# Tuning a nanobody against a DUF3343 domain

The target was a DUF3343 domain-containing protein from Tissierellia, and the binder was a nanobody of 126 residues.

Target sequence: MEFDCIITFDTMSYVLKFEKVLKQNNIKVQLKPVPREFSSSCGTCGAIYSEDLEKALSICKSEKIRYDEIFQLNK

Starting design: QVQLQESGGGLVQAGGSLRLSCAASGSTSSIIAMGWYRQAPGKEREFVAGINSGGRINYADSVKGRFTISRDNAKNTVYLQMNSLKPEDTAVYYCAVRTLGGRLGRLRSPESYDYWGQGTQVTVSS

This is the structural model for those sequences.
Amino acid sequence: MEFDCIITFDTMSYVLKFEKVLKQNNIKVQLKPVPREFSSSCGTCGAIYSEDLEKALSICKSEKIRYDEIFQLNK
Amino acid sequence: QVQLQESGGGLVQAGGSLRLSCAASGSTSSIIAMGWYRQAPGKEREFVAGINSGGRINYADSVKGRFTISRDNAKNTVYLQMNSLKPEDTAVYYCAVRTLGGRLGRLRSPESYDYWGQGTQVTVSS
């Protein structure tokens, strides 16, 4: 099963905190370069499964992690 | 299942200020972003400002430094403080929300907002 959702961030420190906290909560996440078709202030994004999106956003809210945009990767 | 009520519009002289409010009711637990759009006569609806559940804020370039968006999570209400108003800010201002089960996309993209208010008129006289 491939990651199908990416979350972008304004800074590298937010994307690193995102990865750390999701791993601490046993949520699978991979840092990847932001795909060329999407713009972002930070060139790195977090890739997750869309089924984990609700939990991931709840964690961003509670941990005060500012995410920028969310994109679904279509095939 | 989300209803939006805008308030705070009106007539103001150039250089003046107005504060818009948008209260959300209904199925509000799923709201992940709230924003403001505006539409002037003869123009397309344009993004003004938005805030997501992570606290990320975006402004249109034309309003940066003059407008401030804020959110009261307890009241499910978003505010738009508009300072240093110009005649070109004259428009109907619409509140919009994005919910978790809806479309995903850019905070600036109107397609990513599932529910829209009826709008409030802001008129800035020279």

Residues are numbered sequentially along each chain, not by an antibody scheme. All structures and outcomes here were computed, with each predicted complex judged at its interface, and nothing was measured.

The starting design sat along the target's D68–Q72 strand and a neighbouring helix. In CDR2, N52 hydrogen-bonded to the backbone of target Y67 and D68, S53 bonded to Y67, and R56 formed salt bridges with target D10 and D68. In CDR3, L100 rested on target L53 and E54, L104 on L53 and I70, and R106 on E69 and F71 while bonding to S39. The backbones of binder G105 and L107 bonded to target I70 and E69, respectively. From CDR1, I32 touched target L57. This design was the first running best.

## Variant 1: S53G

With S53G, binding to the target was predicted to be poorer. The CDR2 serine had hydrogen-bonded to target Y67, and with glycine there the nanobody could not be placed reliably. Glycine removes the side chain and frees the backbone, so a looser loop was one possible cause.

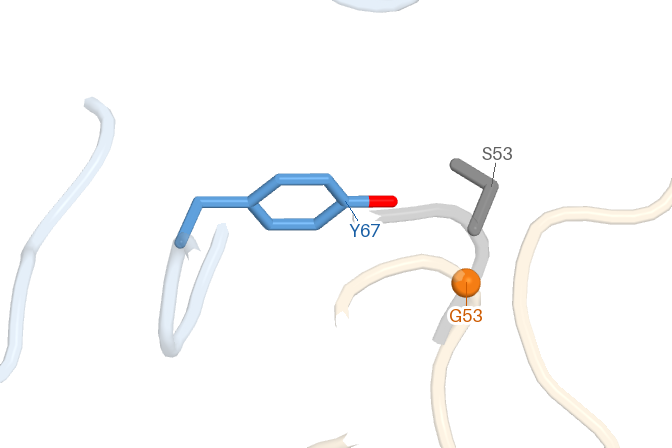
Binder swap S53G beside target Y67, with the old side chain gray, the new one orange and target residues blue. These views use one predicted model apiece and draw its polar contacts as dashes; the text counts only contacts that most of the models share.

## Variant 2: G54L

On this prediction, G54L made binding about the same. The CDR2 glycine had only grazed target I65, R66 and Y67, whereas leucine lay against C60, K61, R66 and Y67. The added contact brought no clear gain, and the swap was not kept.

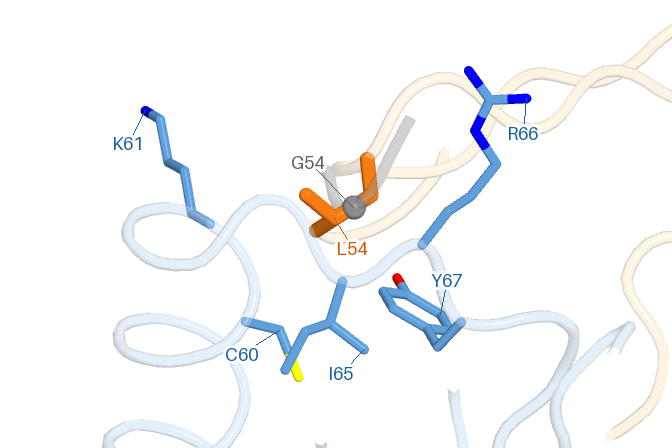
Binder swap G54L with target C60, K61, I65, R66 and Y67.

## Variant 3: N52D

The N52D mutant was expected to bind less avidly than the running best. Asparagine had leaned on target Y67 and bonded to the backbone of Y67 and D68; aspartate left the pose uncertain. It cannot donate hydrogen bonds as the amide can, and its charge may have been unwelcome beside target D68.

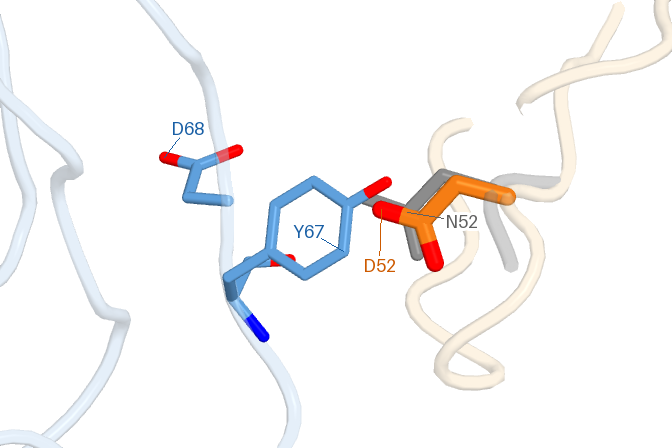
Binder swap N52D, laid onto the earlier design's pose, with target Y67 and D68.

## Variant 4: N52W

Versus the running best, N52W bound worse in the model, and again no dependable pose emerged. Tryptophan was probably too bulky to take over asparagine's bonds to the target backbone. Both swaps suggested that this site suited a small, neutral amide.

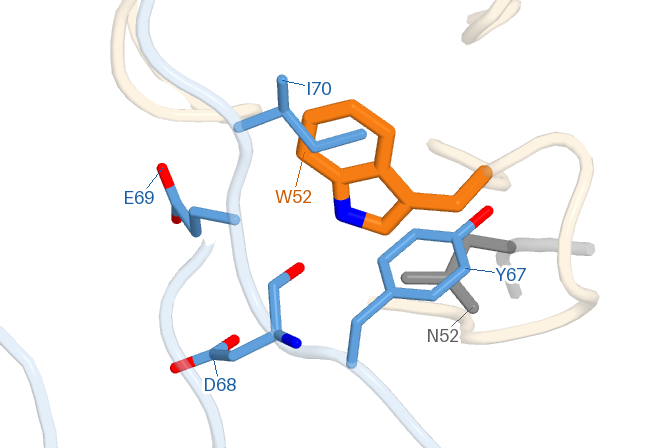
Binder swap N52W with target Y67, D68, E69 and I70.

## Variant 5: R108I

The R108I variant's affinity was estimated to be close to that of the running best. Neither side chain at this CDR3 position kept in touch with the target, which likely explained why trading a charge for a hydrophobe mattered so little. Arginine stayed.

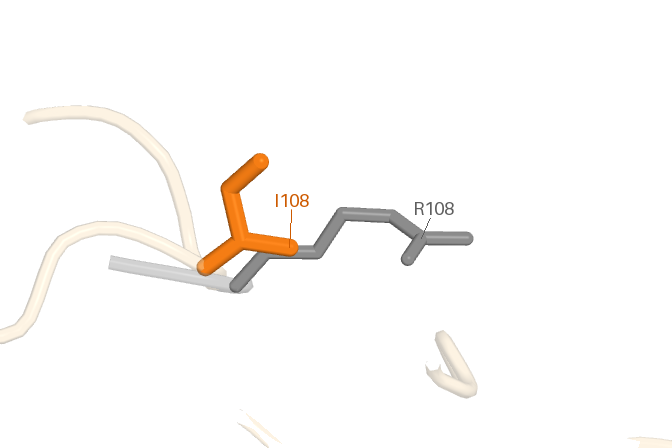
Binder swap R108I, with no target residue near enough to draw.

## Variant 6: G54Y

With G54Y, predicted binding was poorer. Glycine's light contact with target I65, R66 and Y67 gave way to an unresolved binding position. Leucine had been tolerated here, so the rigid aromatic ring may have been harder to accommodate.

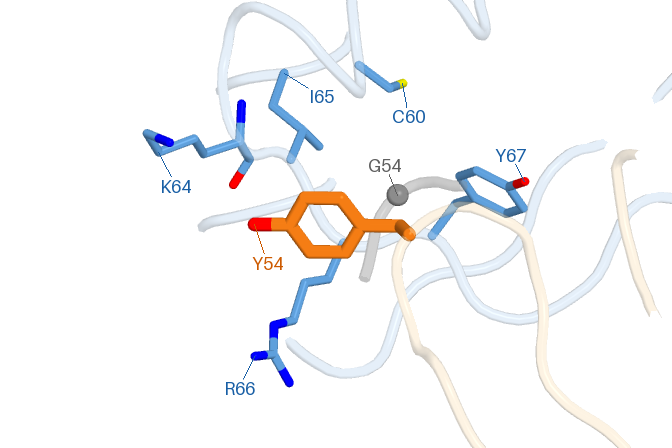
Binder swap G54Y with target C60, K64, I65, R66 and Y67.

## Variant 7: G54D

On this prediction, G54D weakened binding. Target R66 might have seemed a natural partner for aspartate, but the model found no convincing arrangement of the complex. The cause remained unclear, and the starting design was still the running best.

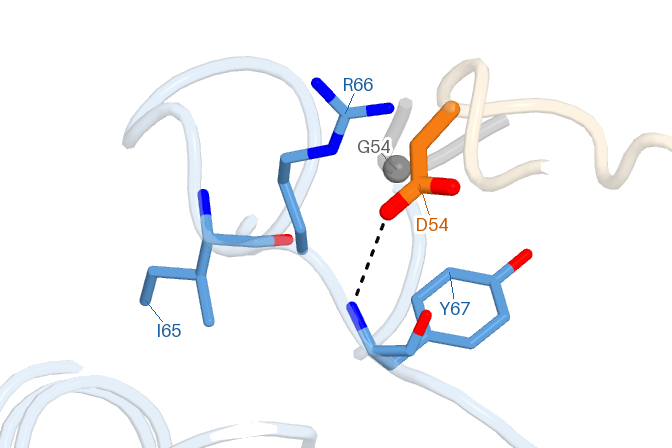
Binder swap G54D with target I65, R66 and Y67.

## Variant 8: N58D

The N58D mutant was predicted to bind far more avidly than the running best. Asparagine, in CDR2, had only brushed target D68, and aspartate made no lasting contact, so the effect appeared indirect.

Binder G54 gained a backbone-to-backbone hydrogen bond with target Y67, the G55 backbone bonded to target R66, and R56 came to rest on target E69. Meanwhile, N52 lost its bond to the Y67 backbone, and R56 left target D10. The new charge may have reoriented R56 or shifted the loop away from D68, allowing closer backbone pairing. N58D became the running best.

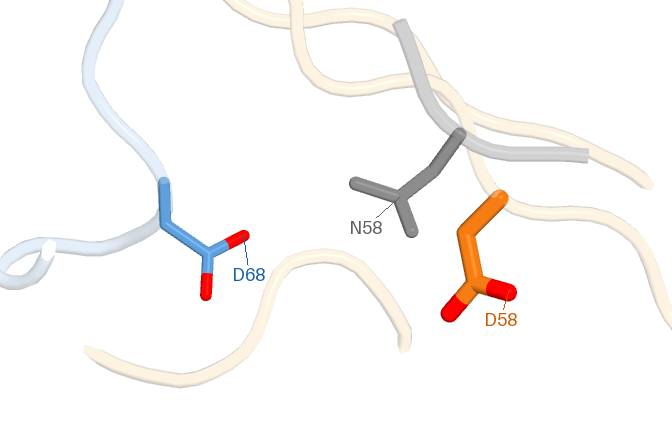
Binder swap N58D with target D68.

## Variant 9: R103M

Versus the new running best, R103M was computed to bind about equally well. Neither arginine nor methionine engaged the target consistently from this CDR3 position, so the charge seemed dispensable. The swap was not carried forward.

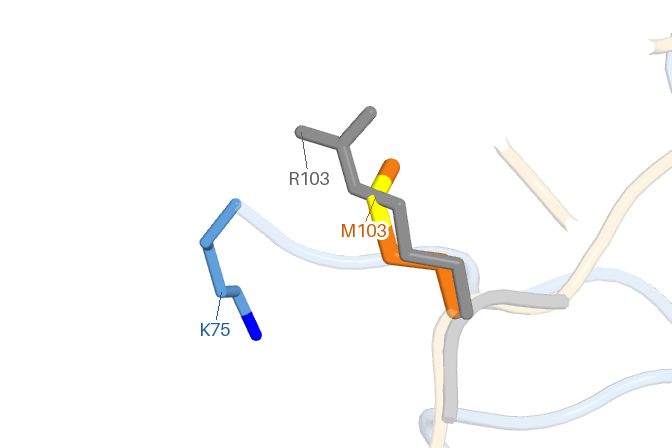
Binder swap R103M with target K75.

## Variant 10: R98Y

The R98Y variant's affinity was estimated to be lower than that of the running best. Neither residue made stable contact with the target, so the contacts did not explain the loss. Arginine may have supported the shape of CDR3 or complemented the acidic target surface from a distance.

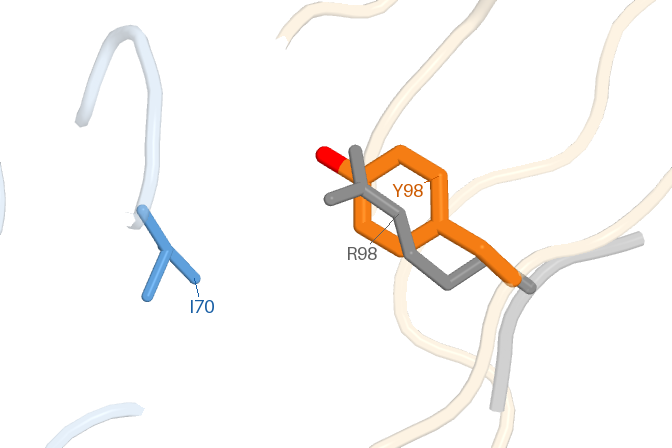
Binder swap R98Y with target I70.

## Variant 11: R106T

With R106T, binding was predicted to be much poorer. In the running best, this CDR3 arginine bonded to the backbone of target E37 and lay across E69 and F71. Threonine retained only the F71 contact, presumably lacking both the reach and the positive charge that suited this acidic patch.

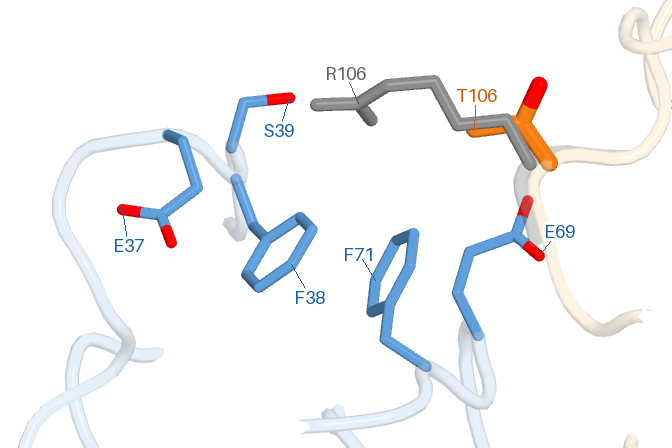
Binder swap R106T with target E37, F38, S39, E69 and F71.

## Variant 12: G54N

On this prediction, G54N made binding much weaker. Glycine now paired its backbone with that of target Y67, and asparagine left the complex without a trustworthy pose. Glycine can adopt angles and close approaches that are costly for other residues, and the new pairing may have needed these.

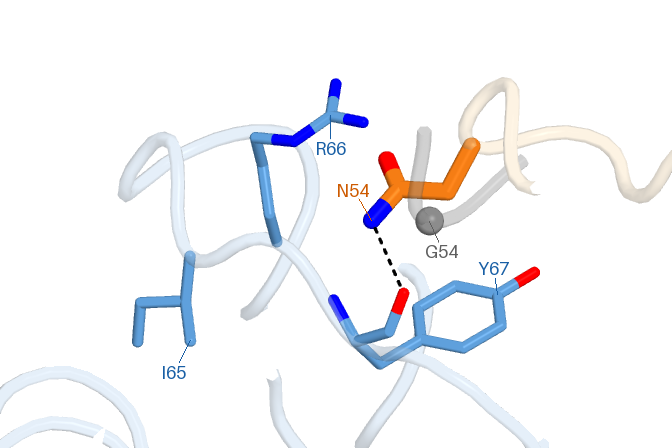
Binder swap G54N with target I65, R66 and Y67.

## Variant 13: G54E

The G54E mutant was expected to bind far less avidly than the running best. The pose that had included glycine's bond to target Y67 could no longer be assigned with confidence. Since neutral asparagine had fared similarly, charge alone was an unlikely explanation.

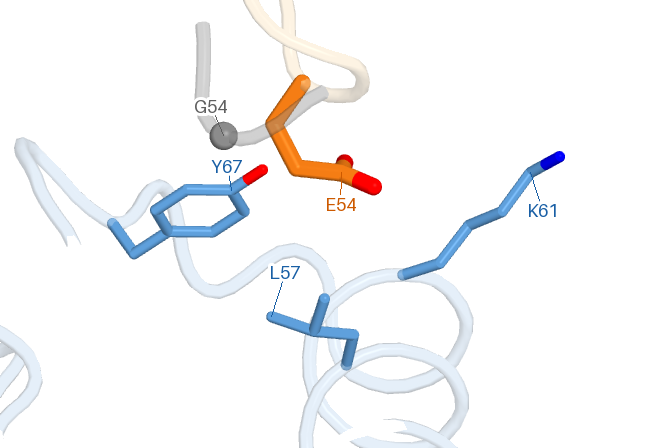
Binder swap G54E with target L57, K61 and Y67.

## Variant 14: G54I

Versus the running best, G54I bound far worse in the model. Isoleucine nestled against target C60, K61, R66 and Y67, but the backbone bond to Y67 disappeared. So did the bonds from binder N52 to target D68 and from G55 to R66, along with R56's contact with E69.

Binder I32 gained contact with target L57 and R106 bonded to S39, without making up the difference. The side chain apparently found room at the cost of CDR2's backbone fit.

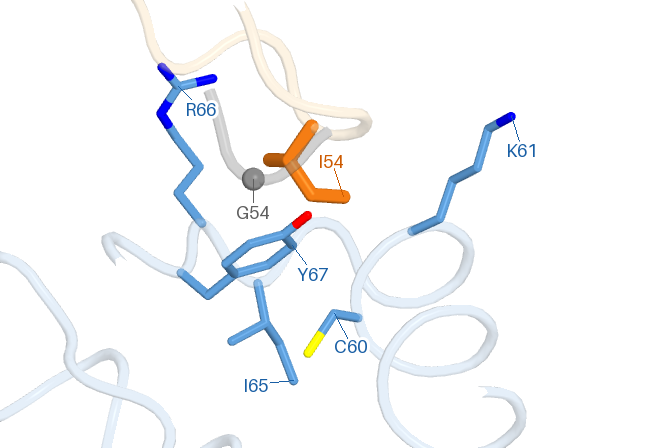
Binder swap G54I with target C60, K61, I65, R66 and Y67.

## Variant 15: R106V

The R106V variant's affinity was estimated to be far below that of the running best. Valine still touched target E69 and F71 but could not bond to the E37 backbone. Together with threonine, it suggested that surface contact could not replace arginine's long, charged, hydrogen-bonding side chain.

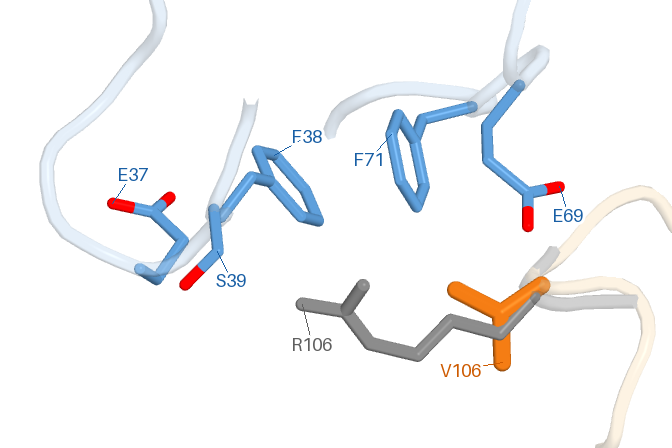
Binder swap R106V with target E37, F38, S39, E69 and F71.

## Variant 16: L100H

With L100H, predicted binding was poorer. Histidine met the same target helix residues as the CDR3 leucine, L53 and E54, and binder I32 picked up contact with target L57. The contacts showed no obvious loss, although a flat, polar ring may have matched target L53 less well.

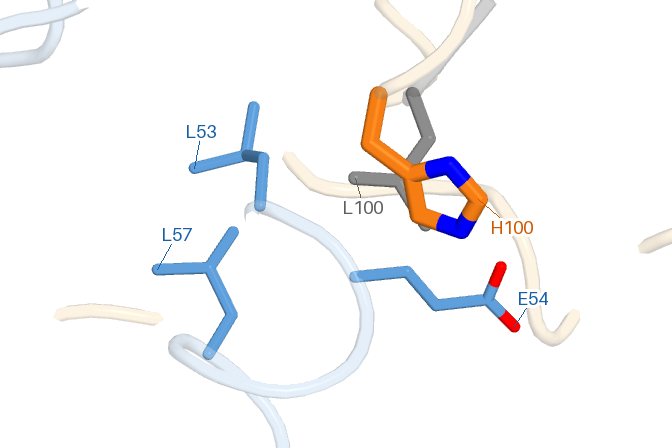
Binder swap L100H with target L53, E54 and L57.

## Variant 17: L100Y

On this prediction, L100Y weakened binding greatly. Tyrosine extended beyond target L53 and E54 to L57, while binder I32 gained contact with L57 and a backbone bond to target Y67. However, binder G54 lost its pairing with Y67, R56 lost its packing against E69, and L104 came off target L53. The larger ring seemed to have displaced both CDR2 and CDR3.

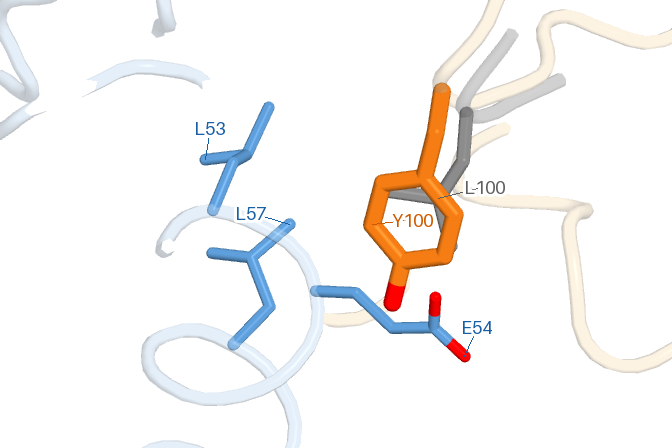
Binder swap L100Y with target L53, E54 and L57.

## Variant 18: S53D

The S53D mutant was predicted to bind more avidly than the running best. Serine's hydrogen bond to target Y67 dwindled to a glancing contact with aspartate. Binder N52 also stopped leaning on Y67, while I32 gained contact with target L57.

These changes did not clearly explain the gain. Serine's bond was evidently dispensable on this background, and aspartate may have steadied the loop in a way glycine had not. S53D joined N58D in the running best.

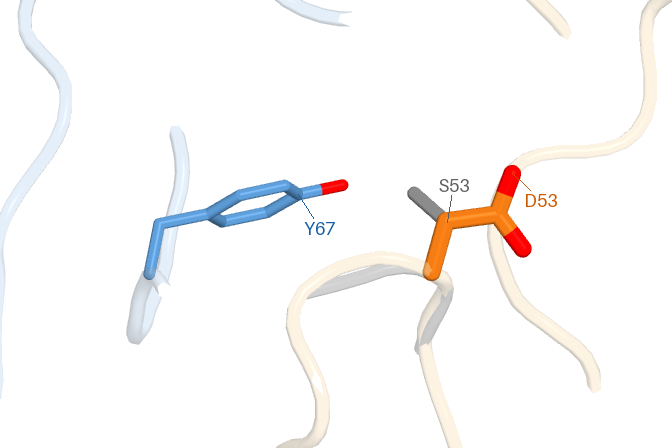
Binder swap S53D with target Y67.

## Variant 19: G54Y

Versus this running best, G54Y was computed to bind far worse. Tyrosine lay against target R66 and Y67, and its backbone bonded to R66, but glycine's pairing with Y67 was gone. Binder G55's bond to R66 was also lost, as were the contacts of I32 with L57 and R56 with E69. As with isoleucine, added bulk appeared to unseat the loop.

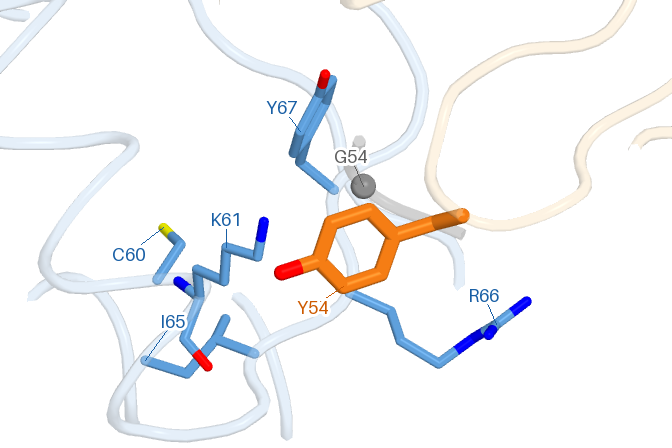
Binder swap G54Y with target C60, K61, I65, R66 and Y67.

## The final design

The overall best was S53D+N58D. It was predicted to bind far better than the starting design, with moderate confidence in its modelled interface.

Final sequence: QVQLQESGGGLVQAGGSLRLSCAASGSTSSIIAMGWYRQAPGKEREFVAGINDGGRIDYADSVKGRFTISRDNAKNTVYLQMNSLKPEDTAVYYCAVRTLGGRLGRLRSPESYDYWGQGTQVTVSS

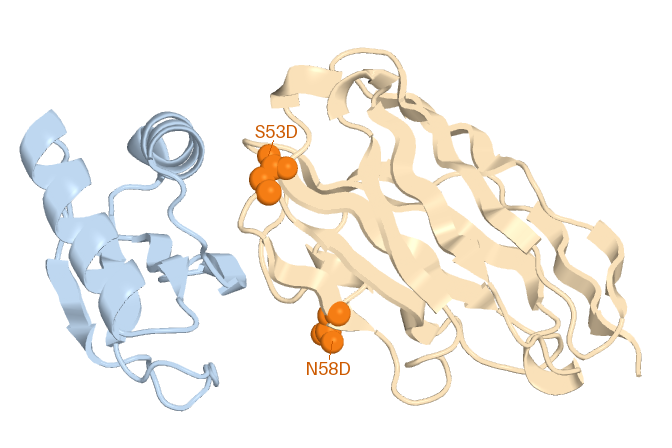
The whole final complex, with the target pale blue, the binder pale orange and the side chains changed by S53D+N58D as orange spheres.

## What this target wants from a binder

The predictions favored backbone hydrogen bonding along the target's R66–I70 stretch. In the final design, binder G54 paired with Y67 and G105 with I70, the backbones of G55 and L107 bonded to R66 and E69, and N52 bonded to the D68 backbone. Asparagine was preferred at binder position 52 and glycine at 54. Leucine at 54 was tolerated on the starting design, but every replacement tried after the Y67 pairing formed was heavily penalized.

The target's acidic strand was met by arginines: binder R56 formed salt bridges with D68 and E69, and R106 with E69 while covering F71. Aliphatic side chains covered the hydrophobic surface, with binder L100 on target L53 and E54, I32 on L57, and L104 on L53, I70, F71 and Q72. Of these positions, only 100 and 106 were tested directly.

Aspartate was favored at binder positions 53 and 58, probably through effects on CDR2's seating, while the single swaps at 103 and 108 made little difference. The predictions argued against glycine at 53, aspartate or tryptophan at 52, rings at 100, short uncharged side chains at 106 and tyrosine in place of R98. Above all, they disfavored extra side-chain contact gained at the expense of backbone pairing.